# Designing a minibinder against a polymerase beta nucleotidyltransferase domain-containing protein

Target: MIERLRPQCVLLFGSFARGDVHEGSDVDVLVVADFMVPFLDRIRLLLDLNDGIGLPLEPVGYTPEEFRHMRETGNRFVQEVLETGQVLYGDI

Starting binder, 77 residues: SLERKKKILFKVLMRYARRRGLARYARRTIRRLLSHVEPDEEGGDEITIEELIRWAKMFIPDIDEEELEELLKEELA

A model of the two together, with the target as the first chain:
Amino acid sequence: MIERLRPQCVLLFGSFARGDVHEGSDVDVLVVADFMVPFLDRIRLLLDLNDGIGLPLEPVGYTPEEFRHMRETGNRFVQEVLETGQVLYGDI
Amino acid sequence: SLERKKKILFKVLMRYARRRGLARYARRTIRRLLSHVEPDEEGGDEITIEELIRWAKMFIPDIDEEELEELLKEELA
């Protein structure tokens, strides 16, 4: 994924970030990268990149500009990810 | 109630995704994102299109608001 997408950062959030892992848990990740397609298409793109890795991935993708704007305006979802999540790759 | 609002928005967002051929890719992510919605103390039990659009925009900044409004009106009709 990183080699093909070259993200600015990848954040882990949700149950894995909190340590609430159980059978059937999803891996919630937020990817900041220079996406060239709309939000819903990014989900397909990220899931396709996960092919062969086998993680139960639940991805969301934002452009750096979208992520920065959401942070600056106090977006509640992004704030939760920043407060409870972990940086897996890159710089916020 | 919060859960009813989430169910309605989930159905509408799945229709939105289905119209783009993306439903099978987006289903789990949409469900998961909606699980992060917290009660809006000012929202109460009343279901409004404006509130549901606000929730959708919290996760999907590039969502087509006019299309979403149409789909919500159909669902709530």
């Amino acid at each position: 994924m990183i080699e093909r997408l070259r993200p600015q950062c990848v954040l882990l959030f949700g149950s894995f970030a909190r340590g609430d892992v159980h059978e059937g848990s999803d891996v919630d990740v937020l990817v900041v990268a220079d996406f060239m397609v709309p939000f819903l298409d990014r989900i397909r793109l990220l899931l396709d990149l996960n092919d062969g890795i086998g993680l139960p991935l639940e991805p969301v993708g934002y452009t750096p500009e979208e992520f920065r704007h959401m942070r600056e305006t106090g977006n509640r979802f992004v704030q939760e990810v920043l407060e409870t999540g972990q940086v897996l790759y890159g710089d916020i | 109630s919060l859960e009813r609002k989430k169910k309605i928005l989930f159905k509408v967002l799945m229709r939105y995704a289905r119209r783009r051929g993306l439903a099978r890719y987006a289903r789990r992510t949409i469900r998961r994102l909606l699980s992060h919605v917290e009660p809006d103390e000012e929202g109460g039990d009343e279901i409004t299109i404006e509130e549901l659009i606000r929730w959708a925009k919290m996760f999907i900044p590039d969502i087509d608001e006019e299309e979403l409004e149409e789909l919500l009106k159909e669902e709530l009709a």

The site on the target combined hydrophobic side chains (F13, F39, L40, I43, L47, F77) with acidic ones (D26, D28, D41, E58, E66, E80) and arginines (R42, R44, R76). The binder met it mainly through its second helix, the end of its third, and the loops following them.

All structures and outcomes here are computed predictions, not laboratory measurements. Each step mutated the template, the best binder so far, which was replaced only when a variant improved on it.

## Step 1. I60→N

Binder loop residue I60 rested against target F39. Predicted binding was essentially unchanged by asparagine. N60 still touched F39, suggesting that this contact did not require a hydrophobic side chain.

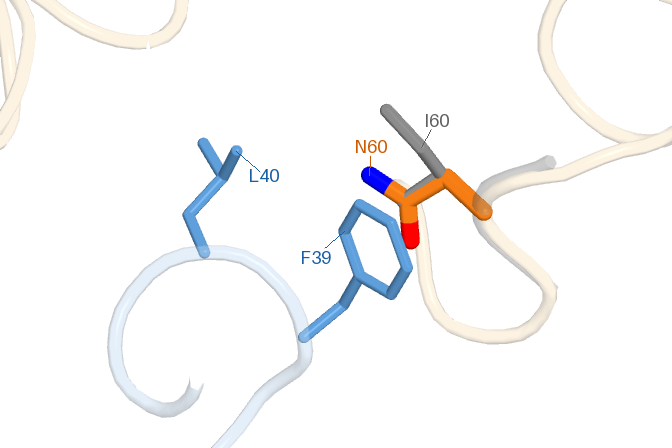
I60→N beside target F39 and L40, with the old side chain gray, the new one orange and target residues blue. The close-ups each come from a single predicted structure, whose polar contacts are dashed; a bond that most other predictions lack is treated as absent in the text.

## Step 2. P61→N and D62→F

In the same loop, P61 lay against target Y62 and E66. Binder D62 hydrogen-bonded to the target's F39 backbone and paired with R42, despite acidic E66 nearby. Modelled affinity diminished. N61 kept only E66, and F62 merely grazed the target. Losing the aspartate's polar bonds may have mattered, but either mutation could have been responsible.

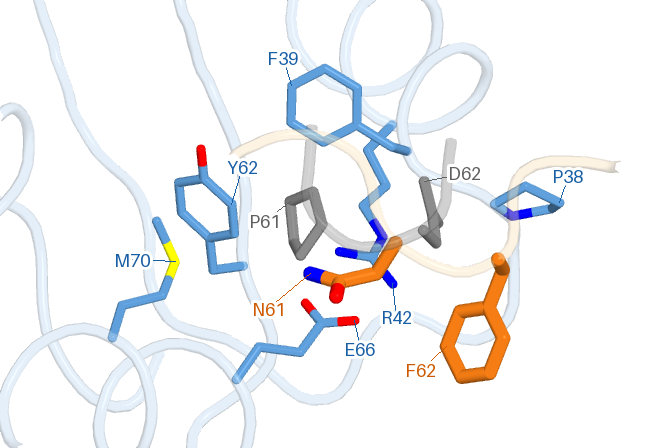
P61→N and D62→F with target F39, R42, Y62 and E66.

## Step 3. F59→M and P61→E

F59, ending helix 3, touched target F77 and made a backbone hydrogen bond to Y62; binder P61 contacted target Y62 and E66. The prediction showed little change. M59 kept the bond but lost F77, and E61 sat near like-charged E66. New packing by binder T29 and R32 may have compensated.

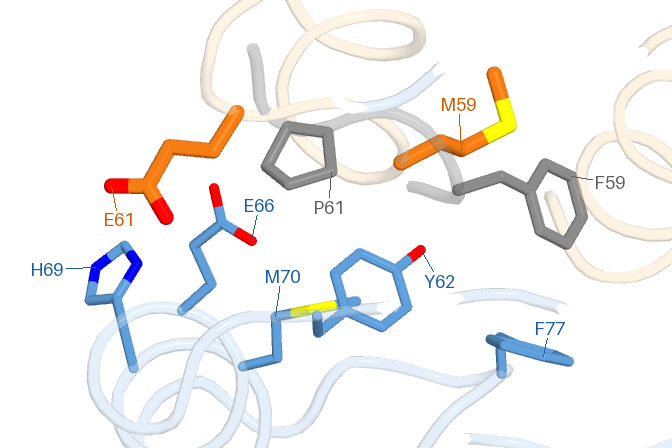
F59→M and P61→E with target Y62, E66 and F77.

## Step 4. E38→R

E38, in the loop after helix 2, formed a salt bridge with target R76. The modelled complex was tighter with arginine, and this variant became the template. R38 only brushed target E80, while binder E41 took over the bridge to R76. Reversing one charge in this acidic loop may have let it settle more favorably.

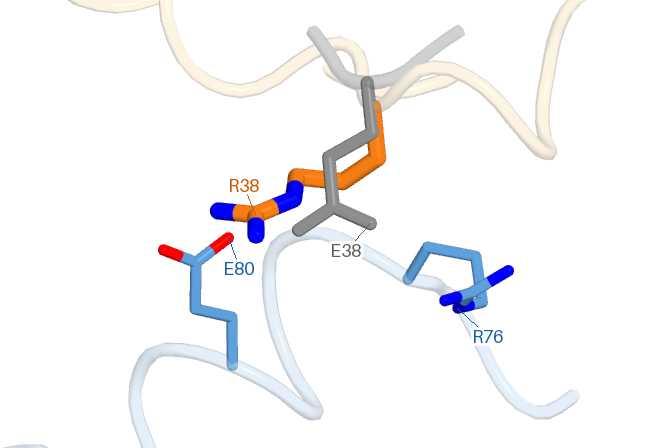
E38→R with target R76 and E80.

## Step 5. E41→V and D62→N

Binder E41 now paired with target R76, and binder D62 with R42 and the F39 backbone. Predicted engagement waned. V41 made no lasting contact, and N62 traded its partners for a hydrogen bond to target E66. Two salt bridges had gone together, so their costs could not be separated.

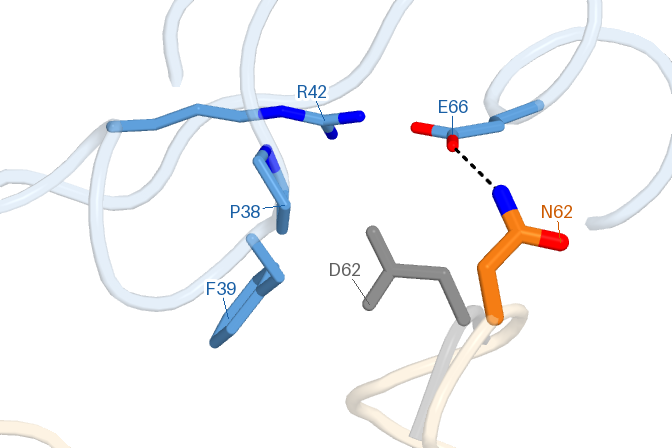
D62→N with target F39, R42 and E66.

## Step 6. H36→Y

H36, on helix 2, touched target F13 and F77 and hydrogen-bonded to E80. Computed affinity roughly matched the template's. Y36 lay against all three without the hydrogen bond, so either ring seemed to suit this aromatic patch.

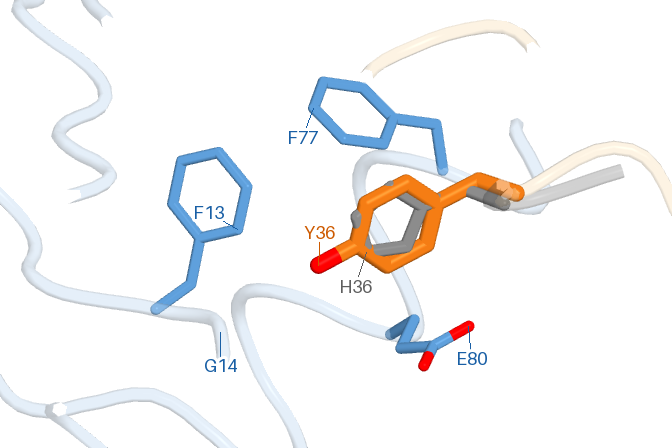
H36→Y with target F13, F77 and E80.

## Step 7. Y25→E

Y25, on helix 2, leaned on target R44. Glutamate brought no clear predicted gain or loss. E25 touched R44 and L47 and formed a salt bridge with R44, plausibly replacing ring packing with charge pairing of similar worth.

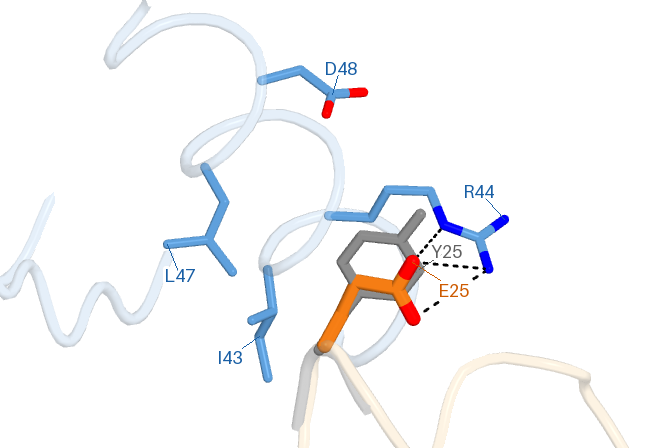
Y25→E with target R44 and L47.

## Step 8. I30→M

I30, on helix 2, only skimmed target L40. Predicted affinity was retained. M30 reached toward target F39, L40 and I43, apparently too lightly to matter.

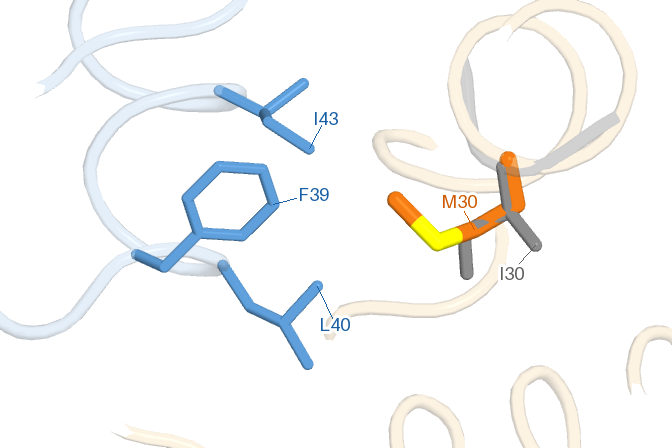
I30→M with target F39, L40 and I43.

## Step 9. A17→W and Y25→R

A17, on helix 1, grazed target L40, while binder Y25 rested on R44. Predicted binding fell steeply. Yet W17 packed against target F39 and L40, and R25 left R44 for L47 and salt bridges with D48 and D51. These added contacts did not explain the loss; crowding by tryptophan was one possibility.

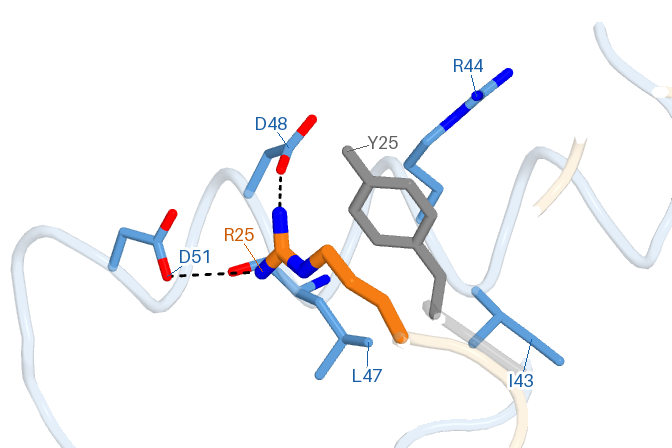
Y25→R with target R44, L47, D48 and D51.

## Step 10. R28→T

R28, on helix 2, formed salt bridges with target D26 and E58. The modelled complex was about as tight with threonine. T28 hardly reached E58, suggesting that the bridges added little, perhaps because water competes for such charges.

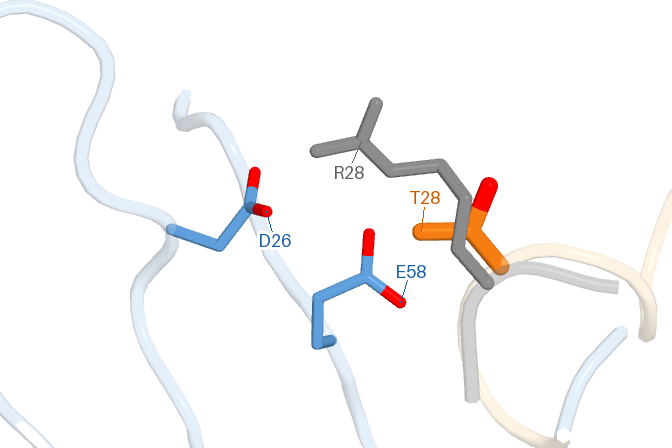
R28→T with target D26 and E58.

## Step 11. R28→K

The same arginine, paired with target D26 and E58, became lysine. Predicted engagement stayed level. K28 touched E58 but formed neither bridge, further evidence that both were dispensable.

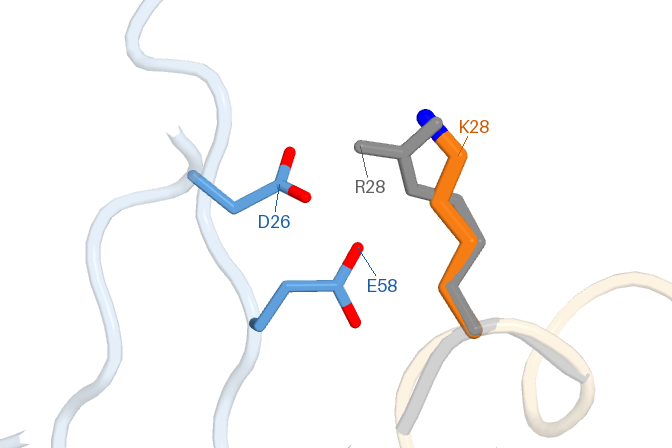
R28→K with target D26 and E58.

## Step 12. L22→F

L22, on helix 2, nestled against target L40, D41 and R44. Computed affinity decreased with phenylalanine. F22 kept the same neighbors, so the contacts offered no explanation, though a broad ring may have fitted less well than leucine.

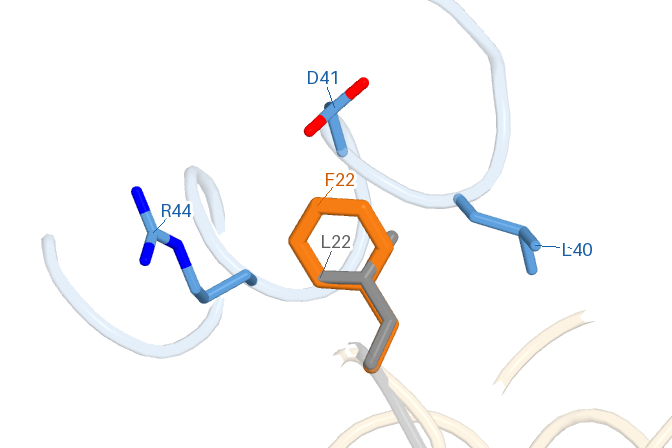
L22→F with target L40, D41 and R44.

## Step 13. D40→N

Binder loop residue D40 formed a salt bridge with target R76. Predicted binding barely moved. N40 had no persistent contact, but binder E41 still paired with R76 and may have sufficed.

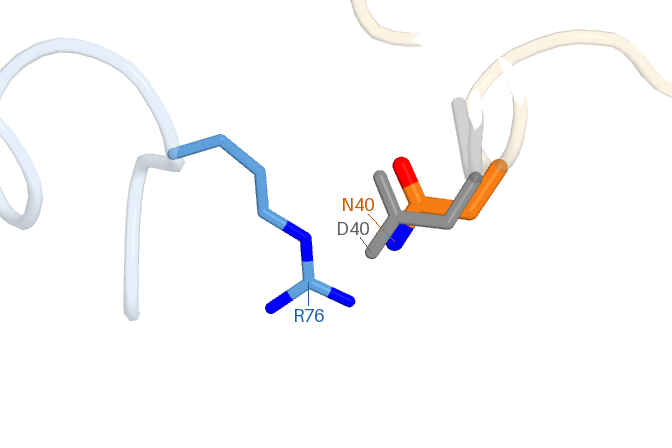
D40→N with target R76.

## Step 14. L22→R

Binder L22, seated on target L40, D41 and R44, became arginine. Modelled affinity diminished. R22 kept L40 and bridged to D41 but brought positive charge close to R44. Taken with step 12, this suggested a space better suited to a compact aliphatic side chain.

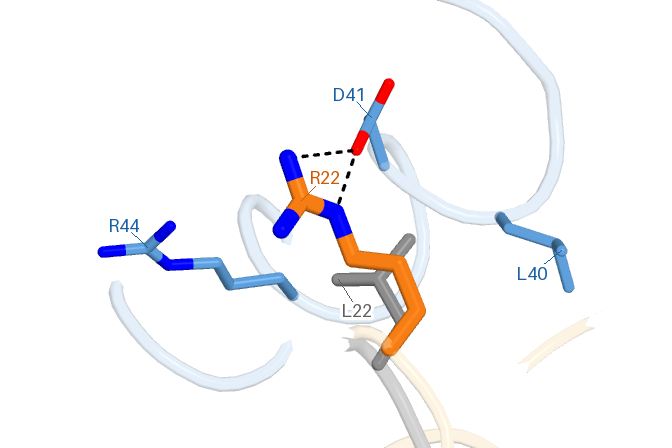
L22→R with target L40, D41 and R44.

## Step 15. H36→Y and P61→L

Binder H36 contacted target F13, F77 and E80, and binder P61 touched Y62 and E66. The pair was predicted to bind more strongly and became the template. Y36 packed as in step 6, while L61 exchanged target Y62 for M70 and kept E66. Since tyrosine alone had been neutral, leucine's hydrophobic contact with M70 probably helped, either independently or together with Y36.

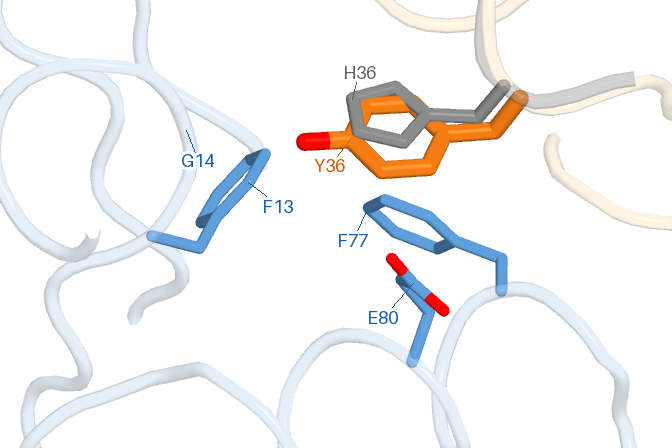
H36→Y with target F13, F77 and E80.

## Step 16. R32→M

R32, on helix 2, formed salt bridges with target D26, D28 and E58. The modelled complex tightened, and methionine was carried forward. M32 gave up the bridges and packed against target F13 and E58. Nonpolar contact may have been worth more than ion pairs that required stripping water from charged groups.

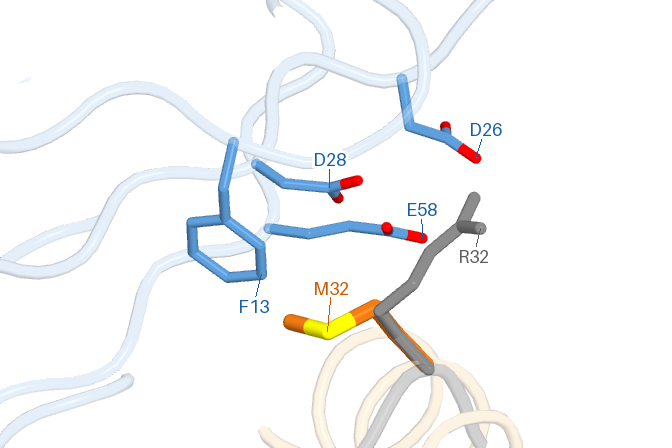
R32→M with target F13, D26, D28 and E58.

## Step 17. R38→W and D62→K

Binder R38 by now paired with target E80, while binder D62 touched P38 and bonded to R42 and the F39 backbone. Predicted engagement weakened. W38 spread over target R76, F77 and E80, but K62 only brushed E66. The added packing apparently failed to repay the lost polar bonds, though neither mutation was tested alone.

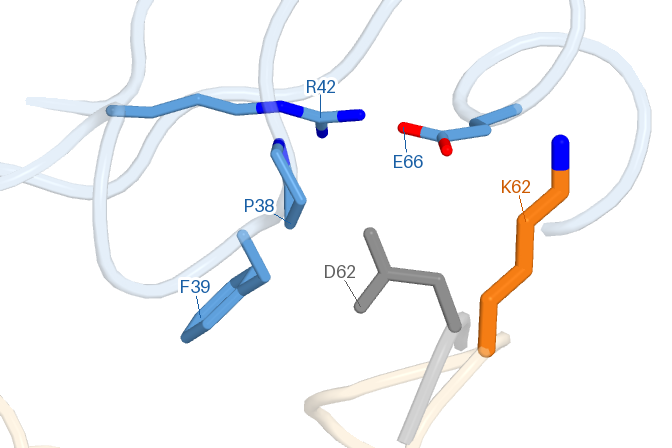
D62→K with target P38, F39, R42 and E66.

## Step 18. Y16→F and A17→E

On helix 1, Y16 lay against target L40 and A17 grazed it. Computed affinity dropped sharply. Both F16 and E17 made only faint contact with L40. Weaker packing at 16, or a larger, charged residue beside the target's leucine, could have been responsible.

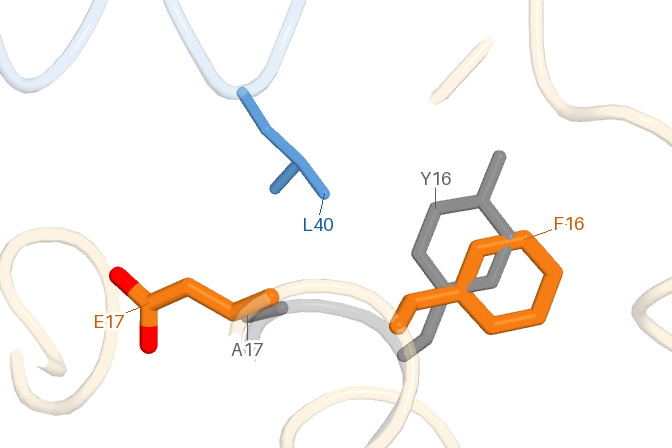
Y16→F and A17→E with target L40.

## The resulting design

The best binder came from step 16 and carried R32→M, H36→Y, E38→R and P61→L. It was predicted to bind far better than the starting design, with a confidently modelled interface.

Final binder: SLERKKKILFKVLMRYARRRGLARYARRTIRMLLSYVRPDEEGGDEITIEELIRWAKMFILDIDEEELEELLKEELA

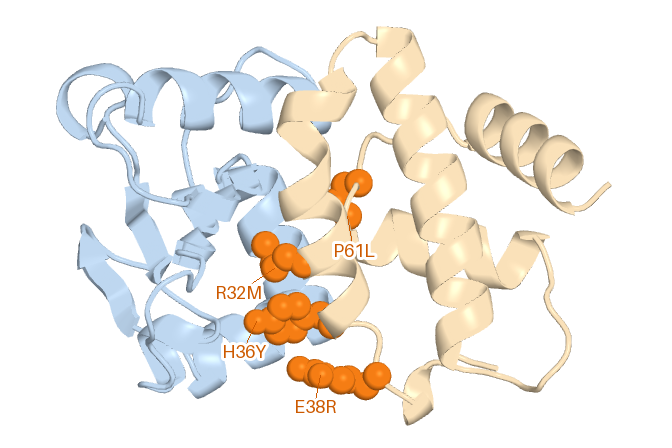
The final complex, with the target pale blue, the binder pale orange and side chains differing from the start as orange spheres.

## What the target wants

The predictions favored nonpolar packing along binder helix 2: leucine at 22 against target L40, methionine over arginine at 32 against F13, and a ring at 36 against F13 and F77. Leucine at 61, reaching target M70, was favored alongside Y36. Binder T29 and L33 also packed against the target, on I43 and on F39 and F77 respectively, but were never varied.

Charges were favored selectively. Arginine was preferred to glutamate at binder position 38, near target E80. Binder E41, facing target R76, and D62, facing R42 and the F39 backbone, appeared worth keeping, although they were only replaced in double mutants. Binder positions 25, 28, 30, 40 and 60 each tolerated a substitution.

The predictions argued against phenylalanine or arginine at binder position 22, and for leaving Y16 and the small A17 alone: both steep losses involved enlarging residue 17, each time with a second mutation. Extra salt bridges or contacts were no guarantee of better predicted binding.